Reshaping a nanobody against a PAS domain-containing protein

The target, a PAS domain-containing protein from Nocardiaceae: MRSDRATTLHDGSGALAFYNSACSNLLGYDSGELALLGSSAVLHPADTEALADATARAYAALDGSADARLRLVHKDGGAVEVDLELSRVQVGDRRYLLVESTPVAPAA

The starting nanobody: QVQLVETGGGLVQPGGSLRLSCTASGFTIKDYYATWYRQAPGKQRELVAVINPGGDSTNYTDSVRGRFTISRDNTKNMVYLQMNSLKPEDTAVYYCNVIGLKSWGQGTQVTVSS

The site spans a helical stretch of the target from Glu33 to Ala41 and a turn around Asp76. The nanobody's framework Tyr37 hydrogen-bonds to target Glu33, and its Leu47 rests against Glu33, Leu36 and Leu37. All structures and binding effects here are computed estimates that await experimental confirmation.

Numbering is sequential along each chain, not by an antibody scheme. Replaced residues are always the nanobody's, and those they touch are the target's. The reference is the best design so far, and each variant is built on it.

How does a variant with aspartate in place of Tyr33 (CDR1), glutamate in place of Val50 (CDR2) and threonine in place of Leu101 (CDR3) compare with the starting reference? Tyr33 covers Ser40 and Ala41, Val50 meets Leu37, and Leu101 grazes Gly77.

Result: It is predicted to fall far short, with no reliable pose. Two acids facing a largely nonpolar patch are plausible causes.

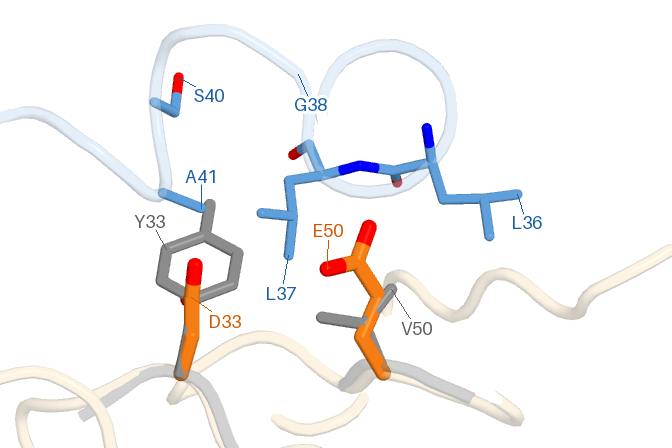
Aspartate 33 and glutamate 50 overlaid on the earlier pose near Leu37, Ser40 and Ala41, with old side chains gray, new ones orange and target residues blue. Dashes in these pictures mark polar contacts in a single prediction; the text follows the consensus of the predictions, so the two can differ.

Do aspartate in place of Thr35 (CDR1), threonine in place of Ile99 and proline in place of Gly100 (both CDR3) impair binding? Thr35 brushes Leu37, Ile99 presses on Leu37 and Ala41, and Gly100 skims Val73 and Gly77.

Result: Yes, predicted binding is severely impaired, and the placement is uncertain. Added polarity around Leu37 may be responsible.

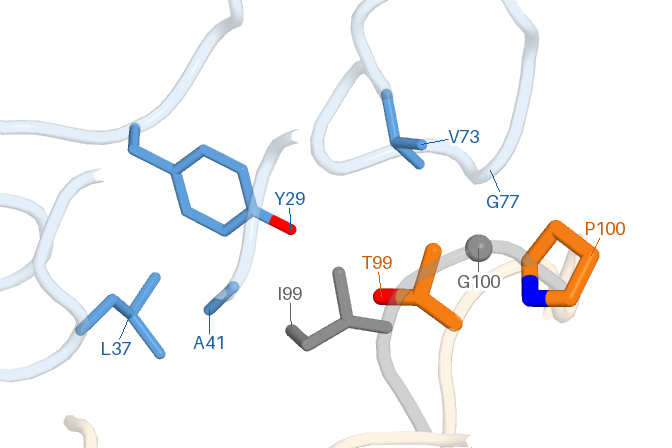
Threonine 99 and proline 100 overlaid on the earlier pose near Leu37, Ala41 and Val73.

Does proline in place of Gly100 alone, where glycine only skims Val73 and Gly77, give a stronger binder?

Result: Yes, stronger in the prediction, and it becomes the reference. Proline settles against both residues, while nanobody Leu101 gains packing and a backbone-to-backbone hydrogen bond with Lys75. The ring probably steadies the loop, and the previous loss now points to positions 35 or 99.

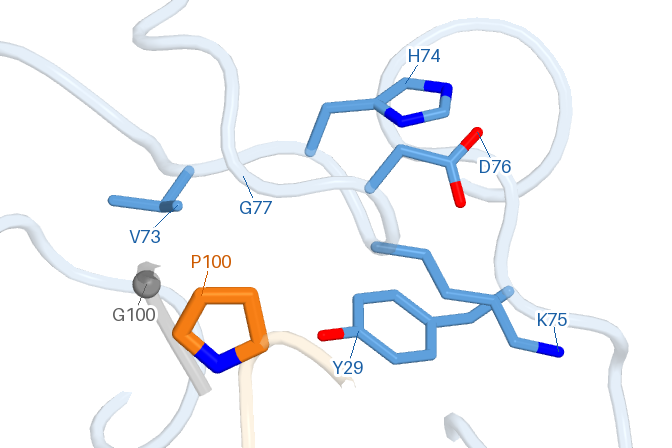
Proline 100 beside Val73, Lys75 and Gly77.

How should a variant with glycine in place of both Tyr33 and Asn59 (CDR2), leucine in place of Pro100 and tyrosine in place of Leu101 be ranked? Tyr33 covers Ser40 and Ala41, Asn59 hydrogen-bonds to the Leu36 backbone, Pro100 meets Val73 and Gly77, and Leu101 holds Lys75.

Result: Far below the reference in predicted binding, without a dependable pose. Four contacting residues change together, so the cause cannot be singled out.

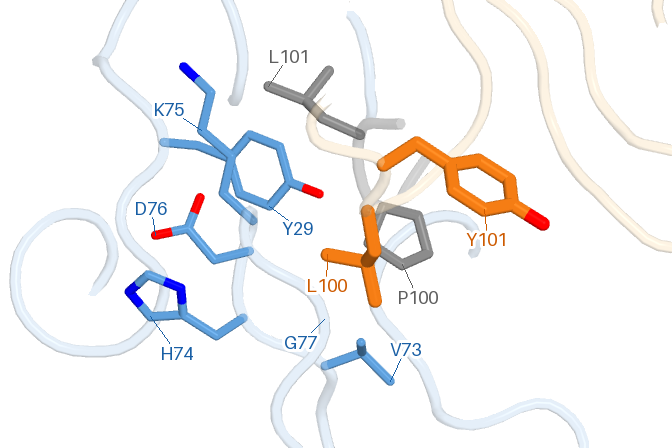
Leucine 100 and tyrosine 101 overlaid on the earlier pose near Val73, Lys75 and Gly77.

Which better describes the variant with leucine in place of Asn59, stronger or weaker? The asparagine lies against Leu36 and bonds to its backbone.

Result: A much weaker predicted binder, with no convincing pose. Leucine is similar in size, but its side chain cannot hydrogen-bond, suggesting that this polar link matters.

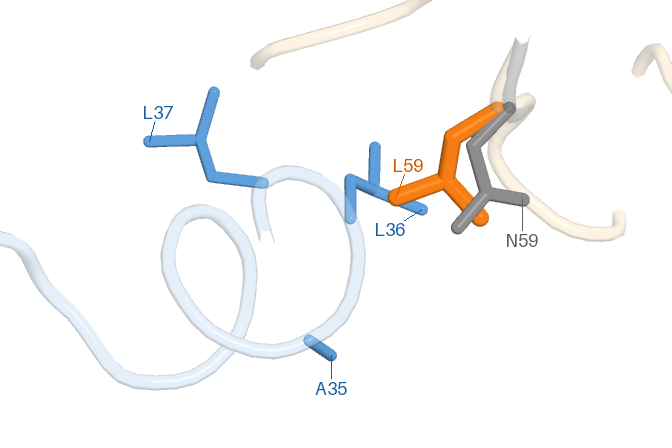
Leucine 59 overlaid on the earlier pose near Ala35, Leu36 and Leu37.

How does a variant with serine in place of both Tyr33 and Asn59 and leucine in place of Ile99 compare? Tyr33 covers Ser40 and Ala41, Asn59 bonds to Leu36, and Ile99 now meets Tyr29 and Leu37.

Result: Its predicted affinity falls far short. Ser59 keeps the hydrogen bond and Leu99 contacts Leu37 and Ala41, but Ser33 only grazes Ala41. Losing the aromatic ring is a likely cost.

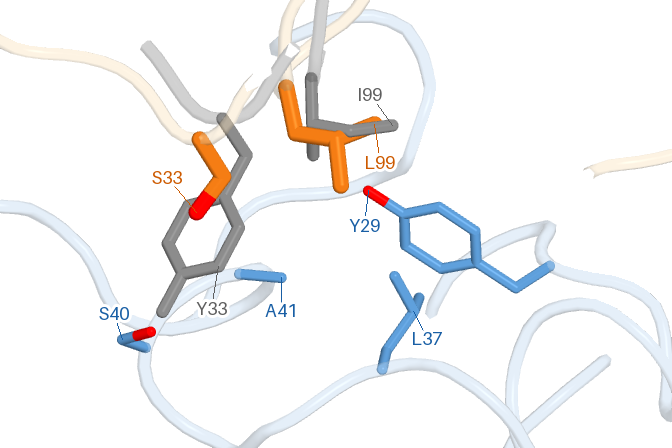
Leucine 99 and serine 33 near Tyr29, Leu37, Ser40 and Ala41.

Do serine in place of Thr28, tryptophan in place of Tyr32, glycine in place of Pro100 and valine in place of Leu101 impair binding? The first two, in CDR1, make no lasting contact; Pro100 meets Val73 and Gly77, and Leu101 bonds to Lys75.

Result: No, predicted binding improves, and this becomes the reference. Trp32 reaches His44 and Pro45, while Ser28 stays clear. Nanobody Asp31, Val50 and Ile99 gain Pro45, Leu36 and Val73, respectively. The broad indole and these additions may outweigh the lost Lys75 bond and looser contact at 100 and 101.

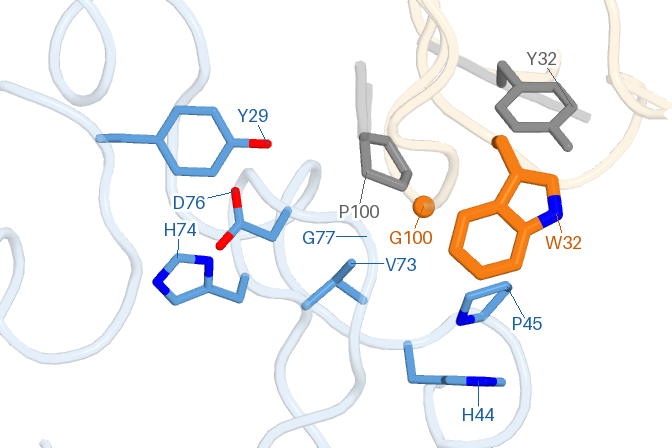
Glycine 100 and tryptophan 32 near His44, Pro45, Val73 and Gly77.

Do arginine in place of Tyr33, tyrosine in place of Thr35 and valine in place of Ile99 give a stronger binder? Tyr33 covers Ser40 and Ala41, Thr35 brushes Leu37, and Ile99 meets Tyr29 and Val73.

Result: No, far weaker by prediction, with no trustworthy pose. Charge over Ala41 or crowding beside Leu37 could explain it.

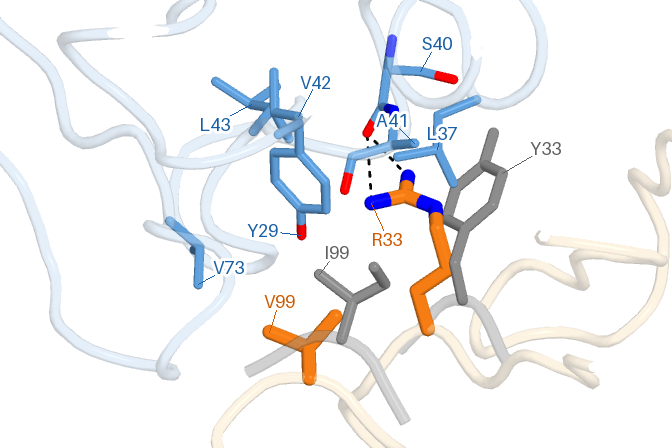
Arginine 33 and valine 99 near Tyr29, Leu37, Ser40 and Ala41.

Where does a variant rank with tyrosine in place of Trp32, valine in place of Ile99, glycine in place of Val101 and serine in place of Lys102 (CDR3)? Trp32 meets His44 and Pro45, Ile99 meets Tyr29 and Val73, Val101 skims Gly77, and Lys102 leans on Asp76.

Result: Far below the reference in modelled binding. Tyr32 keeps only Pro45, Val99 shifts to Ala41 and Val42, and Gly101 and Ser102 merely graze the turn. Nanobody Tyr37 also stops packing against Glu33. Four smaller residues probably leave too little contact.

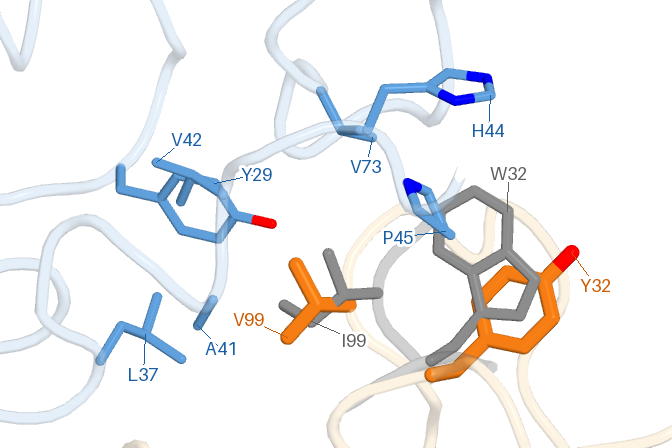
Valine 99 and tyrosine 32 near Ala41, Val42, His44 and Pro45.

Is the binder stronger or weaker with glycine in place of Asp31, phenylalanine in place of Tyr33, isoleucine in place of Thr35 and alanine in place of Val101? Asp31 meets Pro45 and Tyr33 covers Ser40 and Ala41, while Thr35 brushes Leu37 and Val101 skims Gly77.

Result: Weaker, as predicted binding goes. Phe33 preserves the ring's contacts and Ile35 packs against Leu37, but Gly31 scarcely reaches Pro45. Nanobody Val50 loses Leu36, and Ile99 and Lys102 change partners. These mixed shifts identify no single cause.

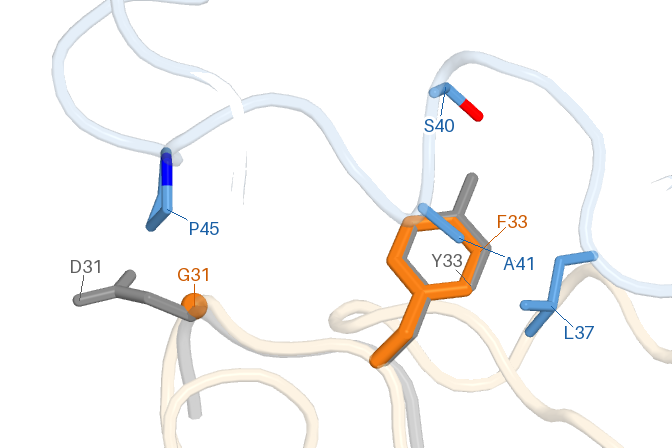
Phenylalanine 33 and glycine 31 near Ser40, Ala41 and Pro45.

How does valine in place of Asp31, which rests on Pro45, compare with the reference?

Result: Predicted affinity matches closely, and the reference stays. Valine still meets Pro45, although nanobody Trp32 loses His44. The acidic charge appears dispensable here.

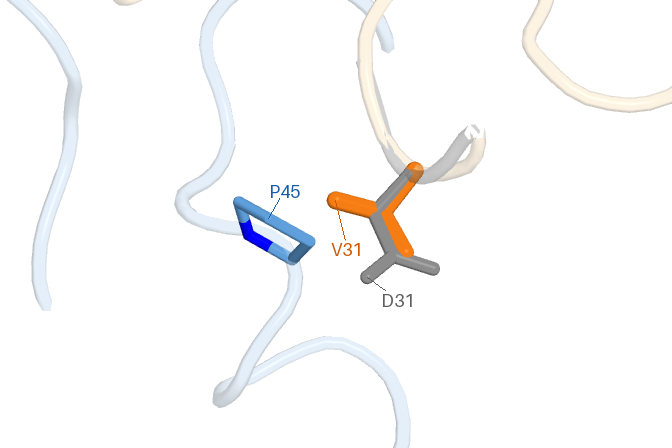
Valine 31 beside Pro45.

Do leucine in place of both Asp31 and Tyr33, threonine in place of Val101 and proline in place of Lys102 impair binding? The old residues touch, in order, Pro45, Ser40 with Ala41, Gly77 (lightly) and Asp76.

Result: Yes, predicted binding is greatly impaired. Leu31 keeps Pro45, but Leu33 loses Ser40, Thr101 makes no lasting contact and Pro102 only brushes the turn. Losing the flat ring and the long lysine may both hurt.

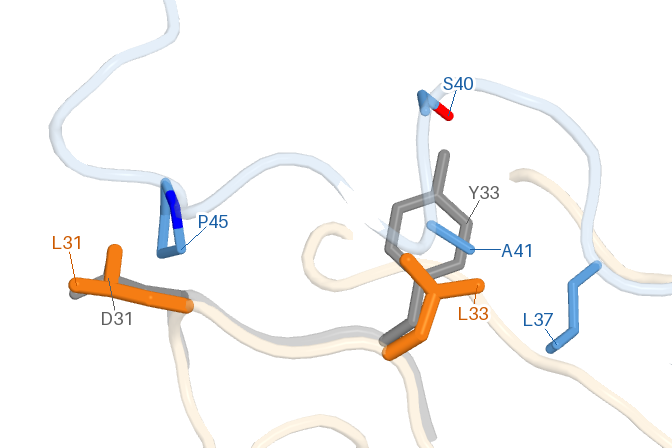
Leucine 33 and leucine 31 near Ser40, Ala41 and Pro45.

Do arginine in place of both Trp32 and Lys102 and methionine in place of Ile99 give a stronger binder? Trp32 meets His44 and Pro45, Lys102 meets Asp76, and Ile99 meets Tyr29 and Val73.

Result: No, it is computed to be weaker. Arg102 forms a salt bridge with Asp76, and Met99 spreads over Tyr29, Leu37, Ala41 and Val42. Yet Arg32 keeps only Pro45, nanobody Asp31 loses Pro45, and nanobody Tyr37 loses its bond to Glu33. The gains apparently do not repay these losses.

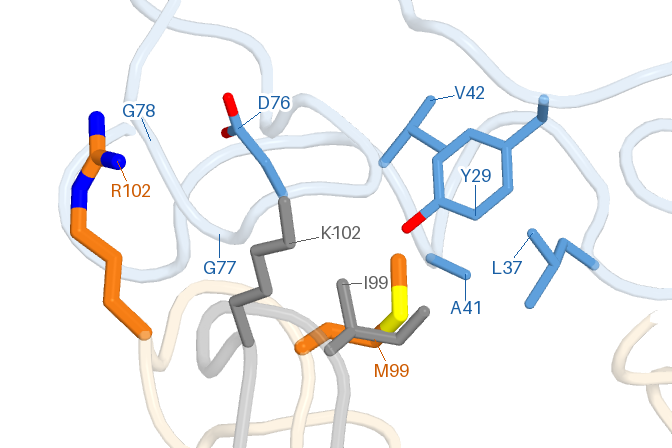
Methionine 99 and arginine 102 near Tyr29, Leu37, Ala41 and Asp76.

How should methionine in place of Val50, phenylalanine in place of Asn59, valine in place of Ile99 and leucine in place of Gly100 be ranked? Val50 meets Leu36 and Leu37, Asn59 bonds to Leu36, Ile99 meets Tyr29 and Val73, and Gly100 skims Val73 and Gly77.

Result: Far below the reference in expected binding, with no settled pose. Position 59 again loses its polar group, though added bulk may contribute.

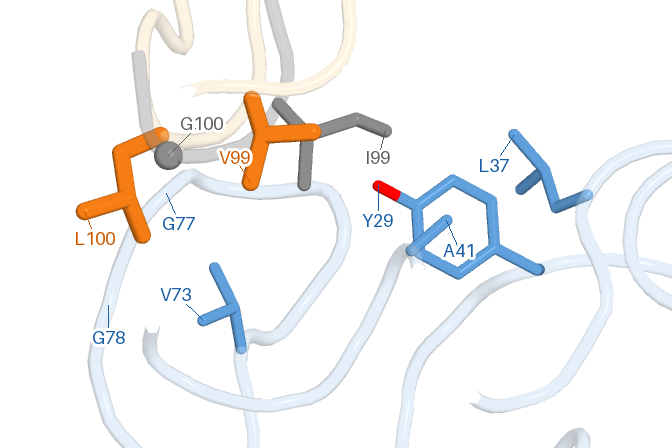
Valine 99 and leucine 100 overlaid on the earlier pose near Tyr29, Val73 and Gly77.

Does leucine in place of Gly100 alone, next to Val73 and Gly77, make a stronger binder or a weaker one?

Result: A much weaker one in the prediction. Leucine still only grazes those residues, and nanobody Ile99 loses Tyr29. Unlike compact proline, it may disturb the loop without adding useful packing.

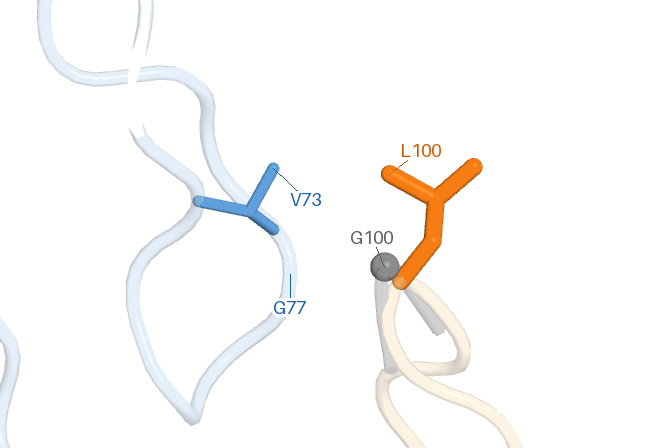
Leucine 100 beside Val73 and Gly77.

How does a variant with valine in place of Ile99 and alanine in place of both Gly100 and Val101 compare? Ile99 meets Tyr29 and Val73, Gly100 skims Val73 and Gly77, and Val101 brushes Gly77.

Result: It is predicted to outperform the reference and is carried forward. Val99 meets Val73 and Lys75, and neither alanine makes lasting contact. Nanobody Lys102 moves from Asp76 to Gly77, and Trp32 loses His44. The contacts do not explain the gain; a more favorable loop shape is possible.

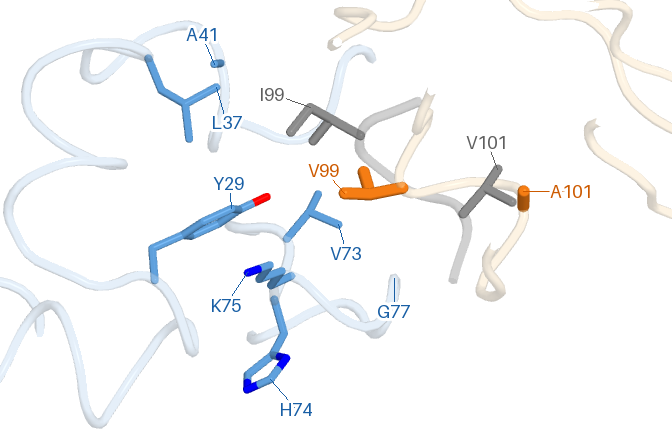
Valine 99 and alanine 101 near Val73, Lys75 and Gly77.

This is the best design overall, carrying Ser28, Trp32, Val99, Ala100 and Ala101. It has a confidently modelled interface and far better predicted binding than the start.

Its sequence: QVQLVETGGGLVQPGGSLRLSCTASGFSIKDWYATWYRQAPGKQRELVAVINPGGDSTNYTDSVRGRFTISRDNTKNMVYLQMNSLKPEDTAVYYCNVVAAKSWGQGTQVTVSS

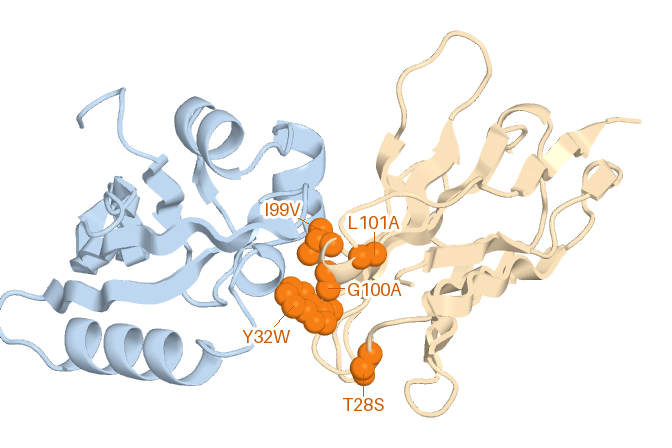
The final complex, target pale blue and nanobody pale orange, with side chains that differ from the start as orange spheres.

Along the target's helical stretch, the predictions favor an aromatic ring at nanobody position 33 over Ser40 and Ala41, nonpolar Leu47 and Val50 against Leu36 and Leu37, and hydrogen bonds from Tyr37 to Glu33 and from Asn59 to the Leu36 backbone. They also favor tryptophan at 32 against Pro45 and Val73, while 31 accepts aspartate or valine. In CDR3, the favored combination is a branched nonpolar residue at 99 facing Val73, compact residues at 100 and 101, and lysine retained at 102.

The clearest things to avoid are leucine at 59 or 100, each predicted to be very costly alone. Charges at 33, 35 or 50 and loss of the ring at 33 also look unfavorable, though that evidence comes only from combined replacements.